Interviewer: What is the target?

Designer: Small nuclear ribonucleoprotein E from Agaricomycotina fungi, possibly just one domain of it. The site spans a helical face, neighboring strands and loops.

Interviewer: The target sequence is MSGRKVMVQPINIIFSHLQKHNRVAIWLYDNNDFRIEAYIIGFDEFMNVVLDDAEEVYDCGAKPGKEVPPRRELGRILLKGDNITLIQPVTA

The starting nanobody, numbered sequentially like the target, is QVQLQESGGGLVMTGGSLRLSCAVSGRTFSVSTMAWFRQAPGKEREFVSGMMLRRGRTYSADSVKDRFTISRDKTKNTVYLQMNSLKPEDTAVYYCAAISAERGFLSIKGEFYDYWGQGTQVTVSS

Predicted complex (target, then binder):
């Protein structure tokens, strides 16, 4: 299974991101085309998360000779925890 | 259908302790999450500490997590906030809030909380 990252962050780390108001990058299971960038504003015990100011970001799916599509604004969304492989802070 | 009443506030010196109580009445079986918020004069209301009641998991703001502890007494339908090592910056009106849902859901945003108490004043003097 090359090129895939399969990591689910512990729920305490999700709370840390929520409290610090830091923007996070969220990588999705079996998806090479985009990631989600957002603020986490809520969560439940199954690691489903409510995201605010969410965007689809396509630069991770870029192919040689092809332009990267612009980010797509999603607003506030619910993301099911079983689709999430990795959550990490967005570094400026 | 759920009513929350805070008590235990008051005046305390820096370094002192207080325990706030939040009595829950009405349809208490429907409450899945309890939280404490606080609001200082001229500031926005902020999350302090919360508990997902099903498993008793707790989450506290970094500014208070070494000093404040949320707990509950199931037999009295009461949630507590033990506040130790109080500082002047802890001065605020403290609110108890609850989410009525079948699943535990936690947010630091007050808009997600269905029920609110009227608040209790905590004043920490130097």
């Amino acid at each position: 299974m090359s090129g895939r990252k399969v990591m689910v962050q512990p729920i305490n780390i999700i709370f840390s991101h929520l409290q610090k108001h830091n923007r996070v990058a969220i990588w999705l299971y079996d998806n090479n085309d985009f990631r989600i960038e957002a603020y986490i504003i809520g969560f439940d015990e199954f690691m489903n998360v409510v995201l605010d100011d969410a965007e689809e970001v396509y630069d991770c799916g870029a192919k040689p000779g092809k332009e990267v599509p612009p980010r797509r604004e999603l607003g506030r969304i619910l993301l099911k925890g079983d689709n999430i492989t990795l959550i990490q802070p967005v570094t400026a | 259908q759920v009513q929350l009443q805070e008590s235990g506030g008051g005046l305390v010196m820096t370094g002192g302790s207080l325990r706030l109580s939040c009595a829950v009445s009405g349809r208490t079986f429907s409450v899945s999450t309890m939280a404490w918020f606080r609001q200082a004069p001229g500031k926005e209301r902020e999350f302090v500490s919360g508990m997902m009641l099903r498993r008793g998991r707790t989450y506290s703001a970094d500014s208070v997590k070494d000093r404040f502890t949320i707990s509950r007494d199931k037999t009295k339908n009461t949630v507590y906030l033990q506040m130790n090592s109080l500082k002047p910056e802890d001065t605020a009106v403290y609110y108890c809030a609850a989410i009525s849902a079948e699943r535990g859901f936690l947010s630091i945003k007050g808009e997600f909380y269905d029920y609110w108490g009227q608040g209790t004043q905590v004043t920490v003097s130097s």

What are the judgments based on?

Designer: Every structure and every verdict on binding here comes from computation, not measurement.

Interviewer: Take Y59G+F112R. In the nanobody, CDR2's Y59 rests on target F15 and F43, and CDR3's F112 on target I41.

Designer: That is a large predicted loss, with no reliable placement on the target. Removing two aromatic rings probably strips away too much hydrophobic contact.

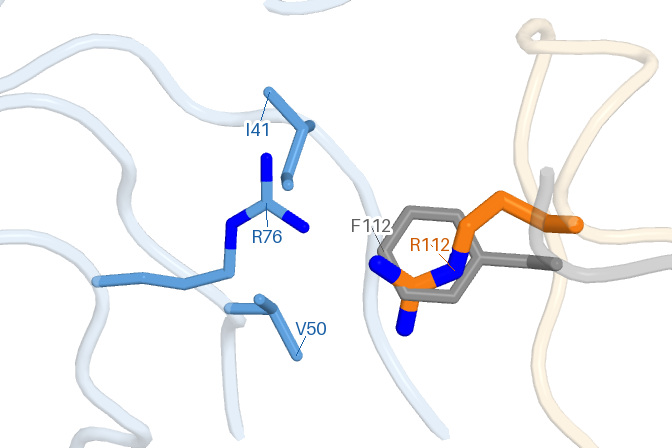
F112R near target I41, V50 and R76, with the old side chain gray, the new one orange and target residues blue. These views use one predicted model apiece and draw its polar contacts as dashes; some don't hold up in repeat predictions, and the text doesn't count them.

Interviewer: What about G104I+F112Y? CDR3's G104 only grazes target F43, D44 and E45, while F112 meets I41.

Designer: It is expected to be a weaker binder. Y112 keeps I41 and hydrogen-bonds to target R76, but binder E111 loses its salt bridge there, and binder F105 leaves target V50. Isoleucine may constrain a loop that glycine left flexible.

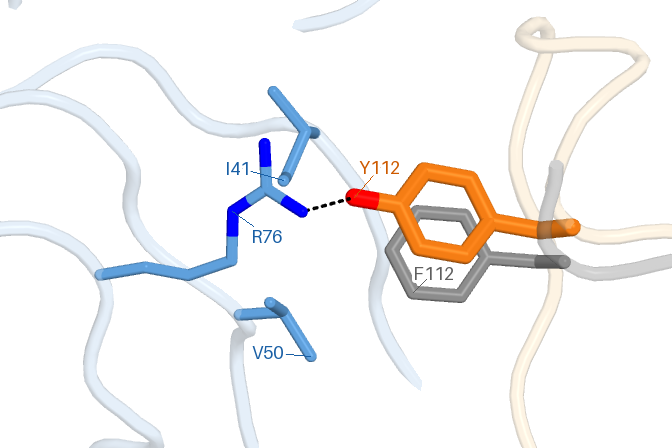
F112Y beside target I41, V50 and R76.

Interviewer: And L106K+S107L? In CDR3, L106 touches target F15 and F43, pairing backbones with F43. S107 hydrogen-bonds to target I41's backbone.

Designer: The calculation strongly disfavors it and finds no dependable pose. Lysine brings charge to an aromatic patch and leucine lacks serine's hydroxyl, so either could be responsible.

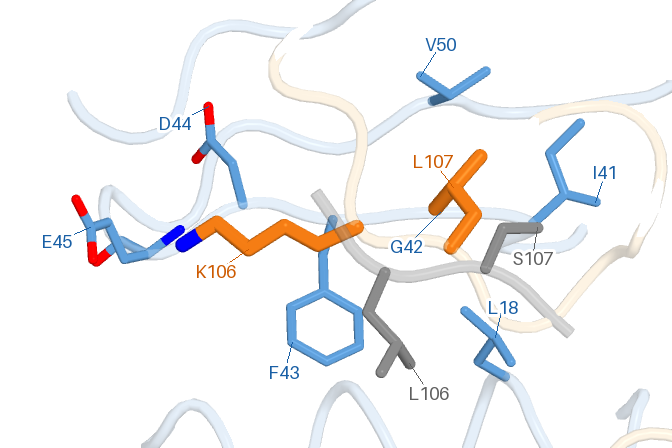
L106K+S107L overlaid on the earlier pose, near target I41, G42 and F43.

Interviewer: How about M52F+S107T? CDR2's M52 lies against target F43 and D44, and S107 has that hydrogen bond to I41.

Designer: This design is predicted to bind more tightly and becomes the running best. F52 also reaches target E45 and T107 keeps the hydrogen bond, though binder E111's salt bridge goes. The ring may fill space better, or threonine may steady the backbone.

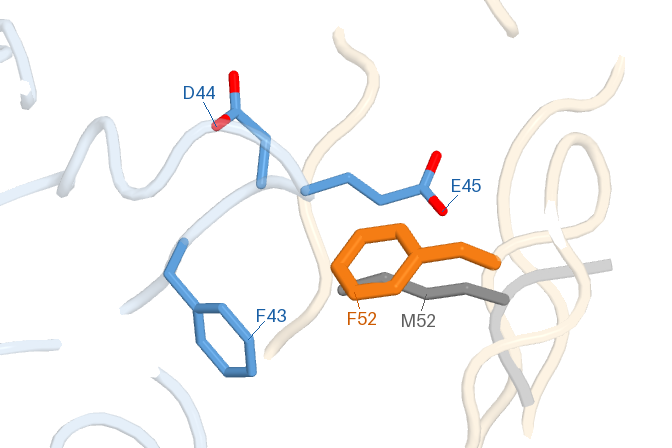
M52F against target F43, D44 and E45.

Interviewer: From there, F52N+Y59I? F52 covers target F43, D44 and E45, while Y59 now touches I11, N12, F15 and F43.

Designer: It is expected to bind far more weakly, and its position is uncertain. Both smaller side chains probably leave target F43 poorly covered.

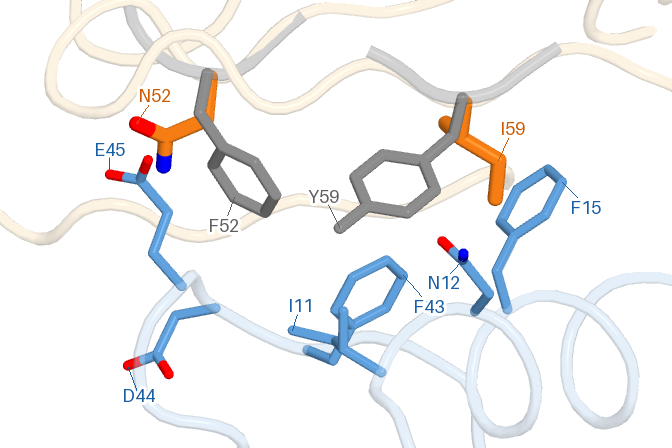
F52N+Y59I overlaid on the earlier pose, near target F15, F43 and E45.

Interviewer: Then Y59T+F105N? Y59 bridges the target's helix and strand, and CDR3's F105 sits on target G42, F43 and V50.

Designer: Another large predicted loss, without a credible pose. Small polar residues seem poor substitutes for rings on this hydrophobic surface.

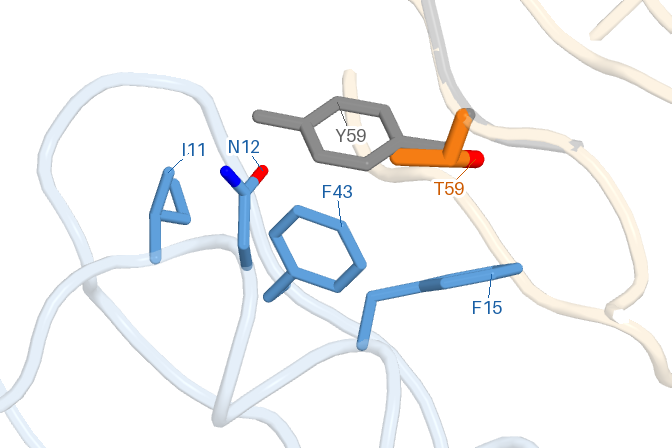
Y59T overlaid on the earlier pose, near target I11, N12, F15 and F43.

Interviewer: Consider G104M+I108F. G104 brushes target D44, and CDR3's I108 contacts F15 and L18 on the target helix.

Designer: The calculation disfavors it. F108 adds target Q19, while M104 still only skims D44. The contacts don't explain the decline.

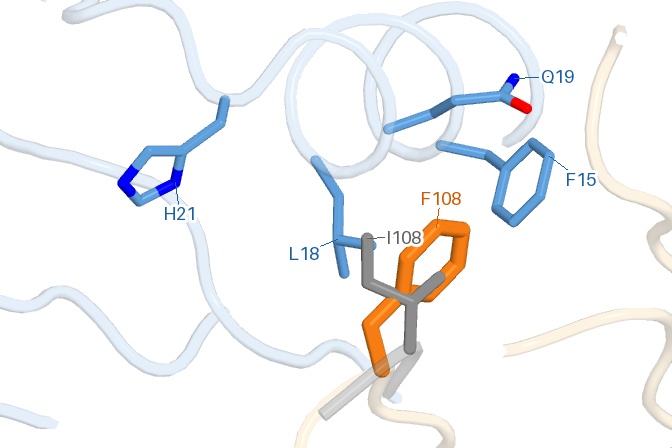
I108F beside target F15, L18, Q19 and H21.

Interviewer: What of R57M+F112T? CDR2's R57 hardly reaches target E45, and F112 leans on I41.

Designer: Binding is predicted to weaken. M57 settles against E45, but T112 has no lasting contact, and binder F105 trades target G42 for L78. Uncovering I41 may hurt, as may removing a positive charge near E45.

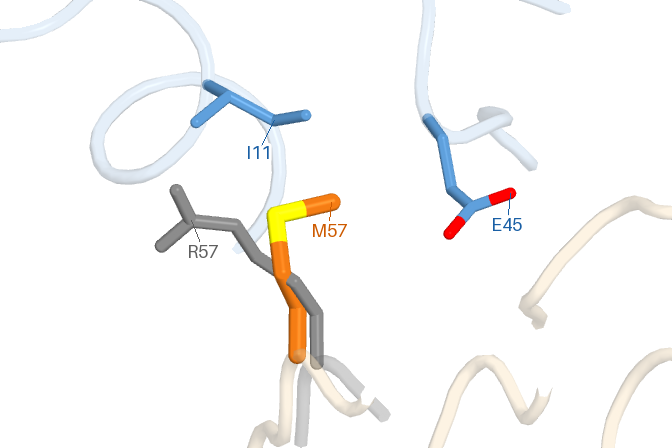
R57M near target I11 and E45.

Interviewer: And F52K+G104K? F52 spans target F43 to E45, and G104 sits at the edge of D44.

Designer: It is expected to be a much weaker binder, with no trustworthy pose. Lysines might seem suited to those acidic residues, but charge apparently cannot make up for losing the ring, the glycine or both.

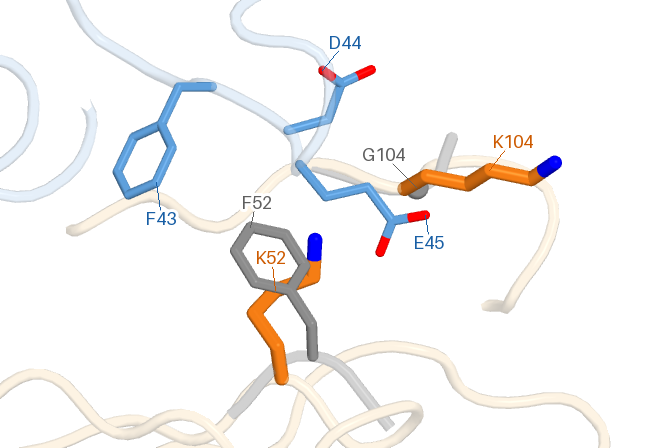
F52K+G104K near target F43, D44 and E45.

Interviewer: How does I108V+K109R fare? I108 touches target F15 and L18, and its CDR3 neighbor K109 lies on target I41.

Designer: It is a predicted gain and the new running best. V108 keeps both helix contacts. R109 keeps I41 and adds a salt bridge to target D52, despite the like-charged target R76 nearby. That bridge plausibly helps, though valine may contribute too.

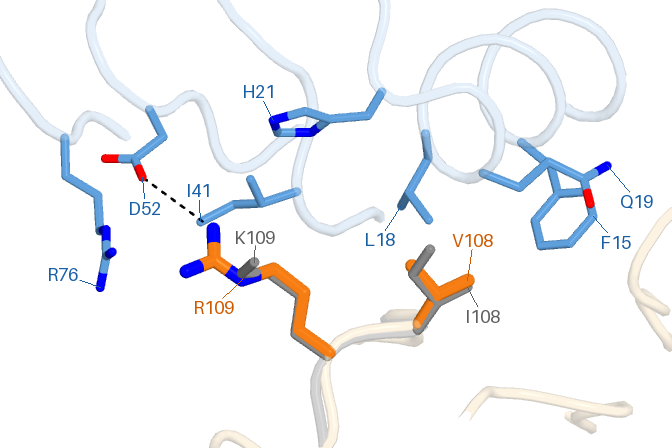
I108V+K109R near target F15, L18, I41, D52 and R76.

Interviewer: Next, R109A+F112L. Both old residues touch target I41, and R109 pairs with D52.

Designer: This is predicted to bind more weakly. The D52 bridge disappears and neither replacement packs firmly. That apparently outweighs new bonds elsewhere, including binder E111's restored salt bridge to target R76.

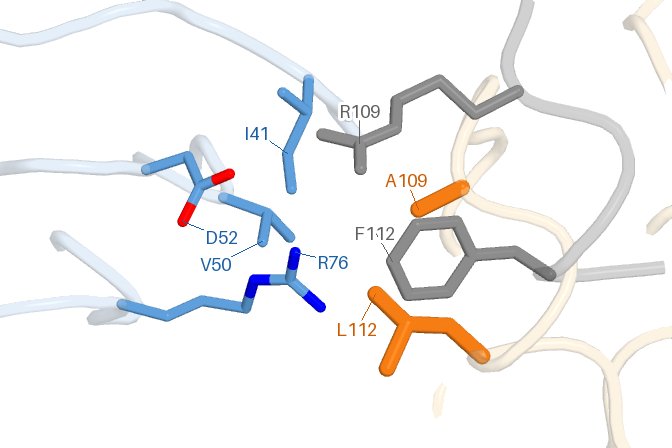
R109A+F112L near target I41, V50, D52 and R76.

Interviewer: What about Y59S+V108P? Y59 now covers target I11, F15 and F43, and V108 meets F15 and L18.

Designer: The calculation heavily disfavors it. P108 keeps its contacts, but S59 retains only F15, and binder L106 loses F15. The hydrophobic cluster probably loosens, and proline may also distort the loop.

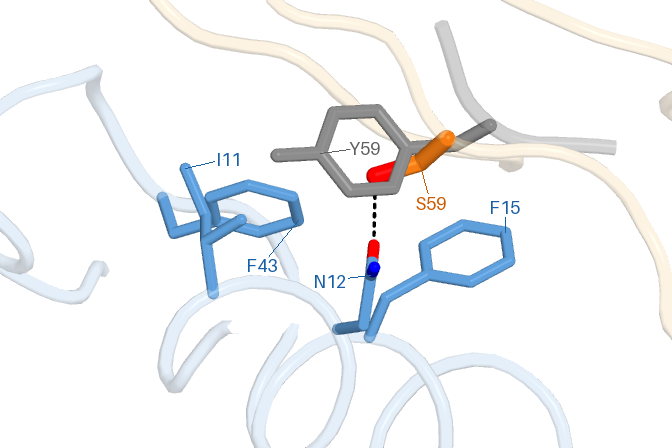
Y59S near target I11, N12, F15 and F43.

Interviewer: Take F52W+R109K. F52 lies along target F43, D44 and E45, while R109 contacts I41 and D52.

Designer: The predicted loss is large. W52 touches the same residues, but K109 makes no salt bridge and binder L106 stops packing against F43. The missing bridge or tryptophan's bulk could each matter.

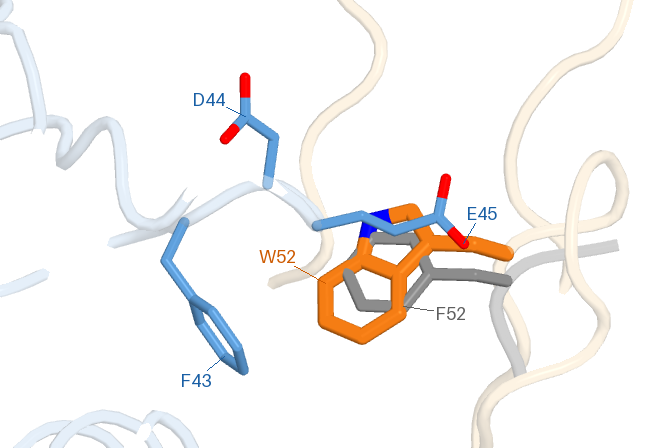
F52W against target F43, D44 and E45.

Interviewer: And F52H+L106I? Both old residues touch target F43, with F52 extending to D44 and E45, and L106 to F15.

Designer: Much weaker binding is expected. I106 preserves leucine's contacts, backbone bond included, whereas H52 keeps only E45. That suggests the smaller, more polar ring covers this patch poorly, though isoleucine isn't cleared.

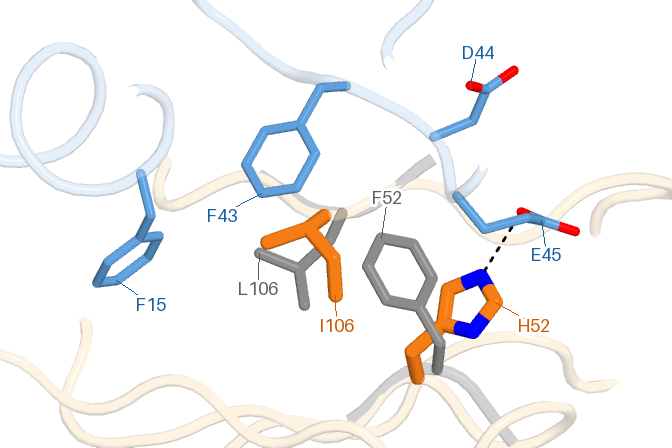
F52H+L106I near target F15, F43, D44 and E45.

Interviewer: Suppose F52Y+V108I, with F52 on the target's F43 stretch and V108 on F15 and L18?

Designer: It is strongly disfavored by the calculation, and no convincing pose emerges. Earlier designs accommodate I108, so I suspect tyrosine's added hydroxyl, but there are no contacts to confirm that.

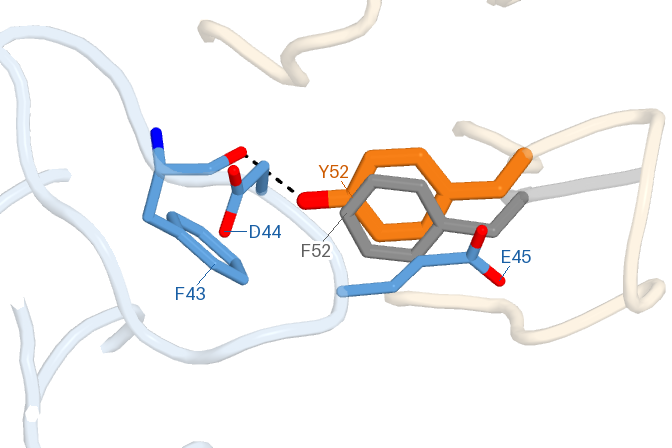
F52Y near target F43, D44 and E45.

Interviewer: How about Y59G+R109E? Y59 contacts target I11, F15 and F43, and R109 contacts I41 and D52.

Designer: This is predicted to bind far more weakly. G59 merely grazes F15, and E109 scarcely meets I41. Aromatic packing and the salt bridge vanish together, and glutamate may repel D52.

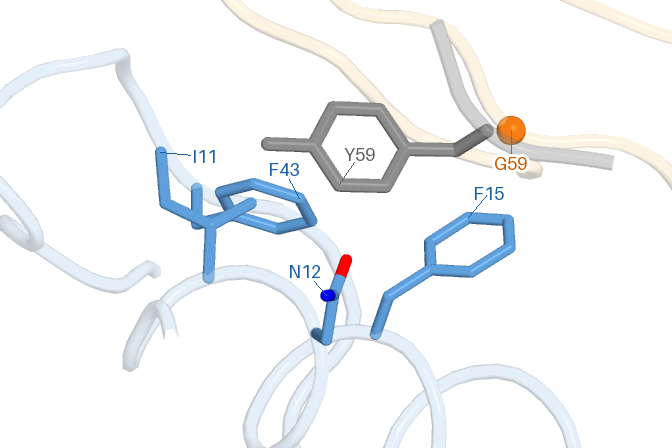
Y59G near target I11, N12, F15 and F43.

Interviewer: Then Y59T+L106I, where both old residues sit on target F15 and F43?

Designer: A large predicted loss follows. T59 keeps only F15, while I106 keeps only F43, with its backbone bond. Neither spans both target rings, which probably outweighs binder R103's new packing on target D44 and F46.

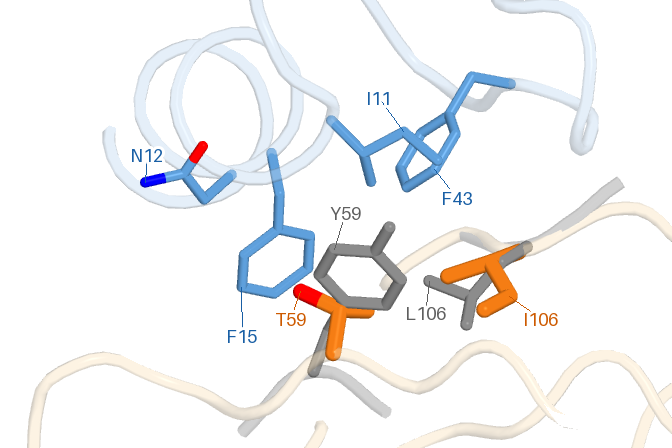
Y59T+L106I near target I11, N12, F15 and F43.

Interviewer: And F52W+F105L? F52 covers target F43 to E45, and F105 rests on G42 and F43.

Designer: It is expected to be a weaker binder. W52 adds target I11 and L105 keeps both contacts, so the cause is unclear. Leucine may cover the strand less well than a flat ring.

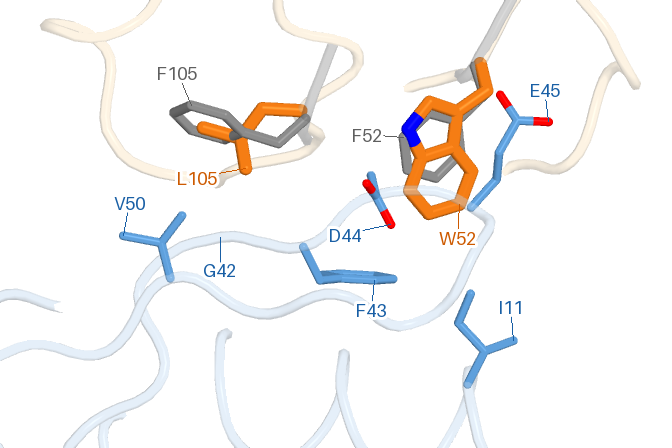
F52W+F105L near target I11, G42, F43, D44 and E45.

Interviewer: Which design comes out best overall?

Designer: The one carrying M52F+S107T+I108V+K109R. It is predicted to bind more tightly than the start, with moderate confidence in its interface. Its sequence is QVQLQESGGGLVMTGGSLRLSCAVSGRTFSVSTMAWFRQAPGKEREFVSGMFLRRGRTYSADSVKDRFTISRDKTKNTVYLQMNSLKPEDTAVYYCAAISAERGFLTVRGEFYDYWGQGTQVTVSS

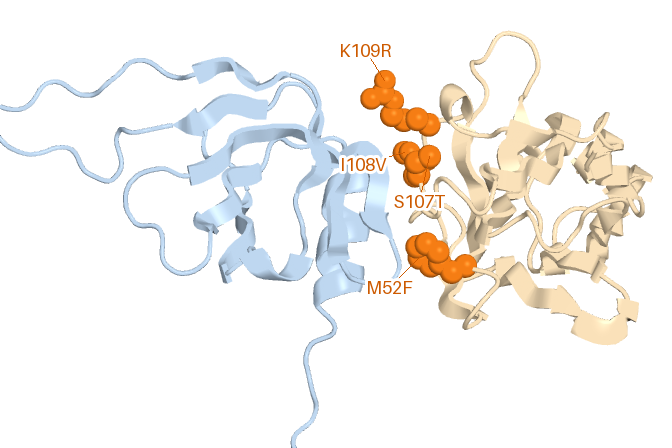
The whole final complex, with the target pale blue, the binder pale orange and side chains that differ from the start as orange spheres.

Interviewer: So what does this target want from a binder?

Designer: The predictions favor hydrophobic cover over target F15 and F43, supplied by binder F52, Y59, F105 and L106, with L106 also pairing backbones with F43. Around that core, they favor a hydroxyl at 107 for target I41's backbone, a compact aliphatic residue at 108 for the helix, arginine at 109 for target D52, and phenylalanine at 112 over I41.

They disfavor shrinking Y59, putting polar, charged or larger residues in place of F52, adding charge at 106, and replacing G104 with something bulky. Every substitution comes paired with another, so these preferences are inferred from patterns across designs.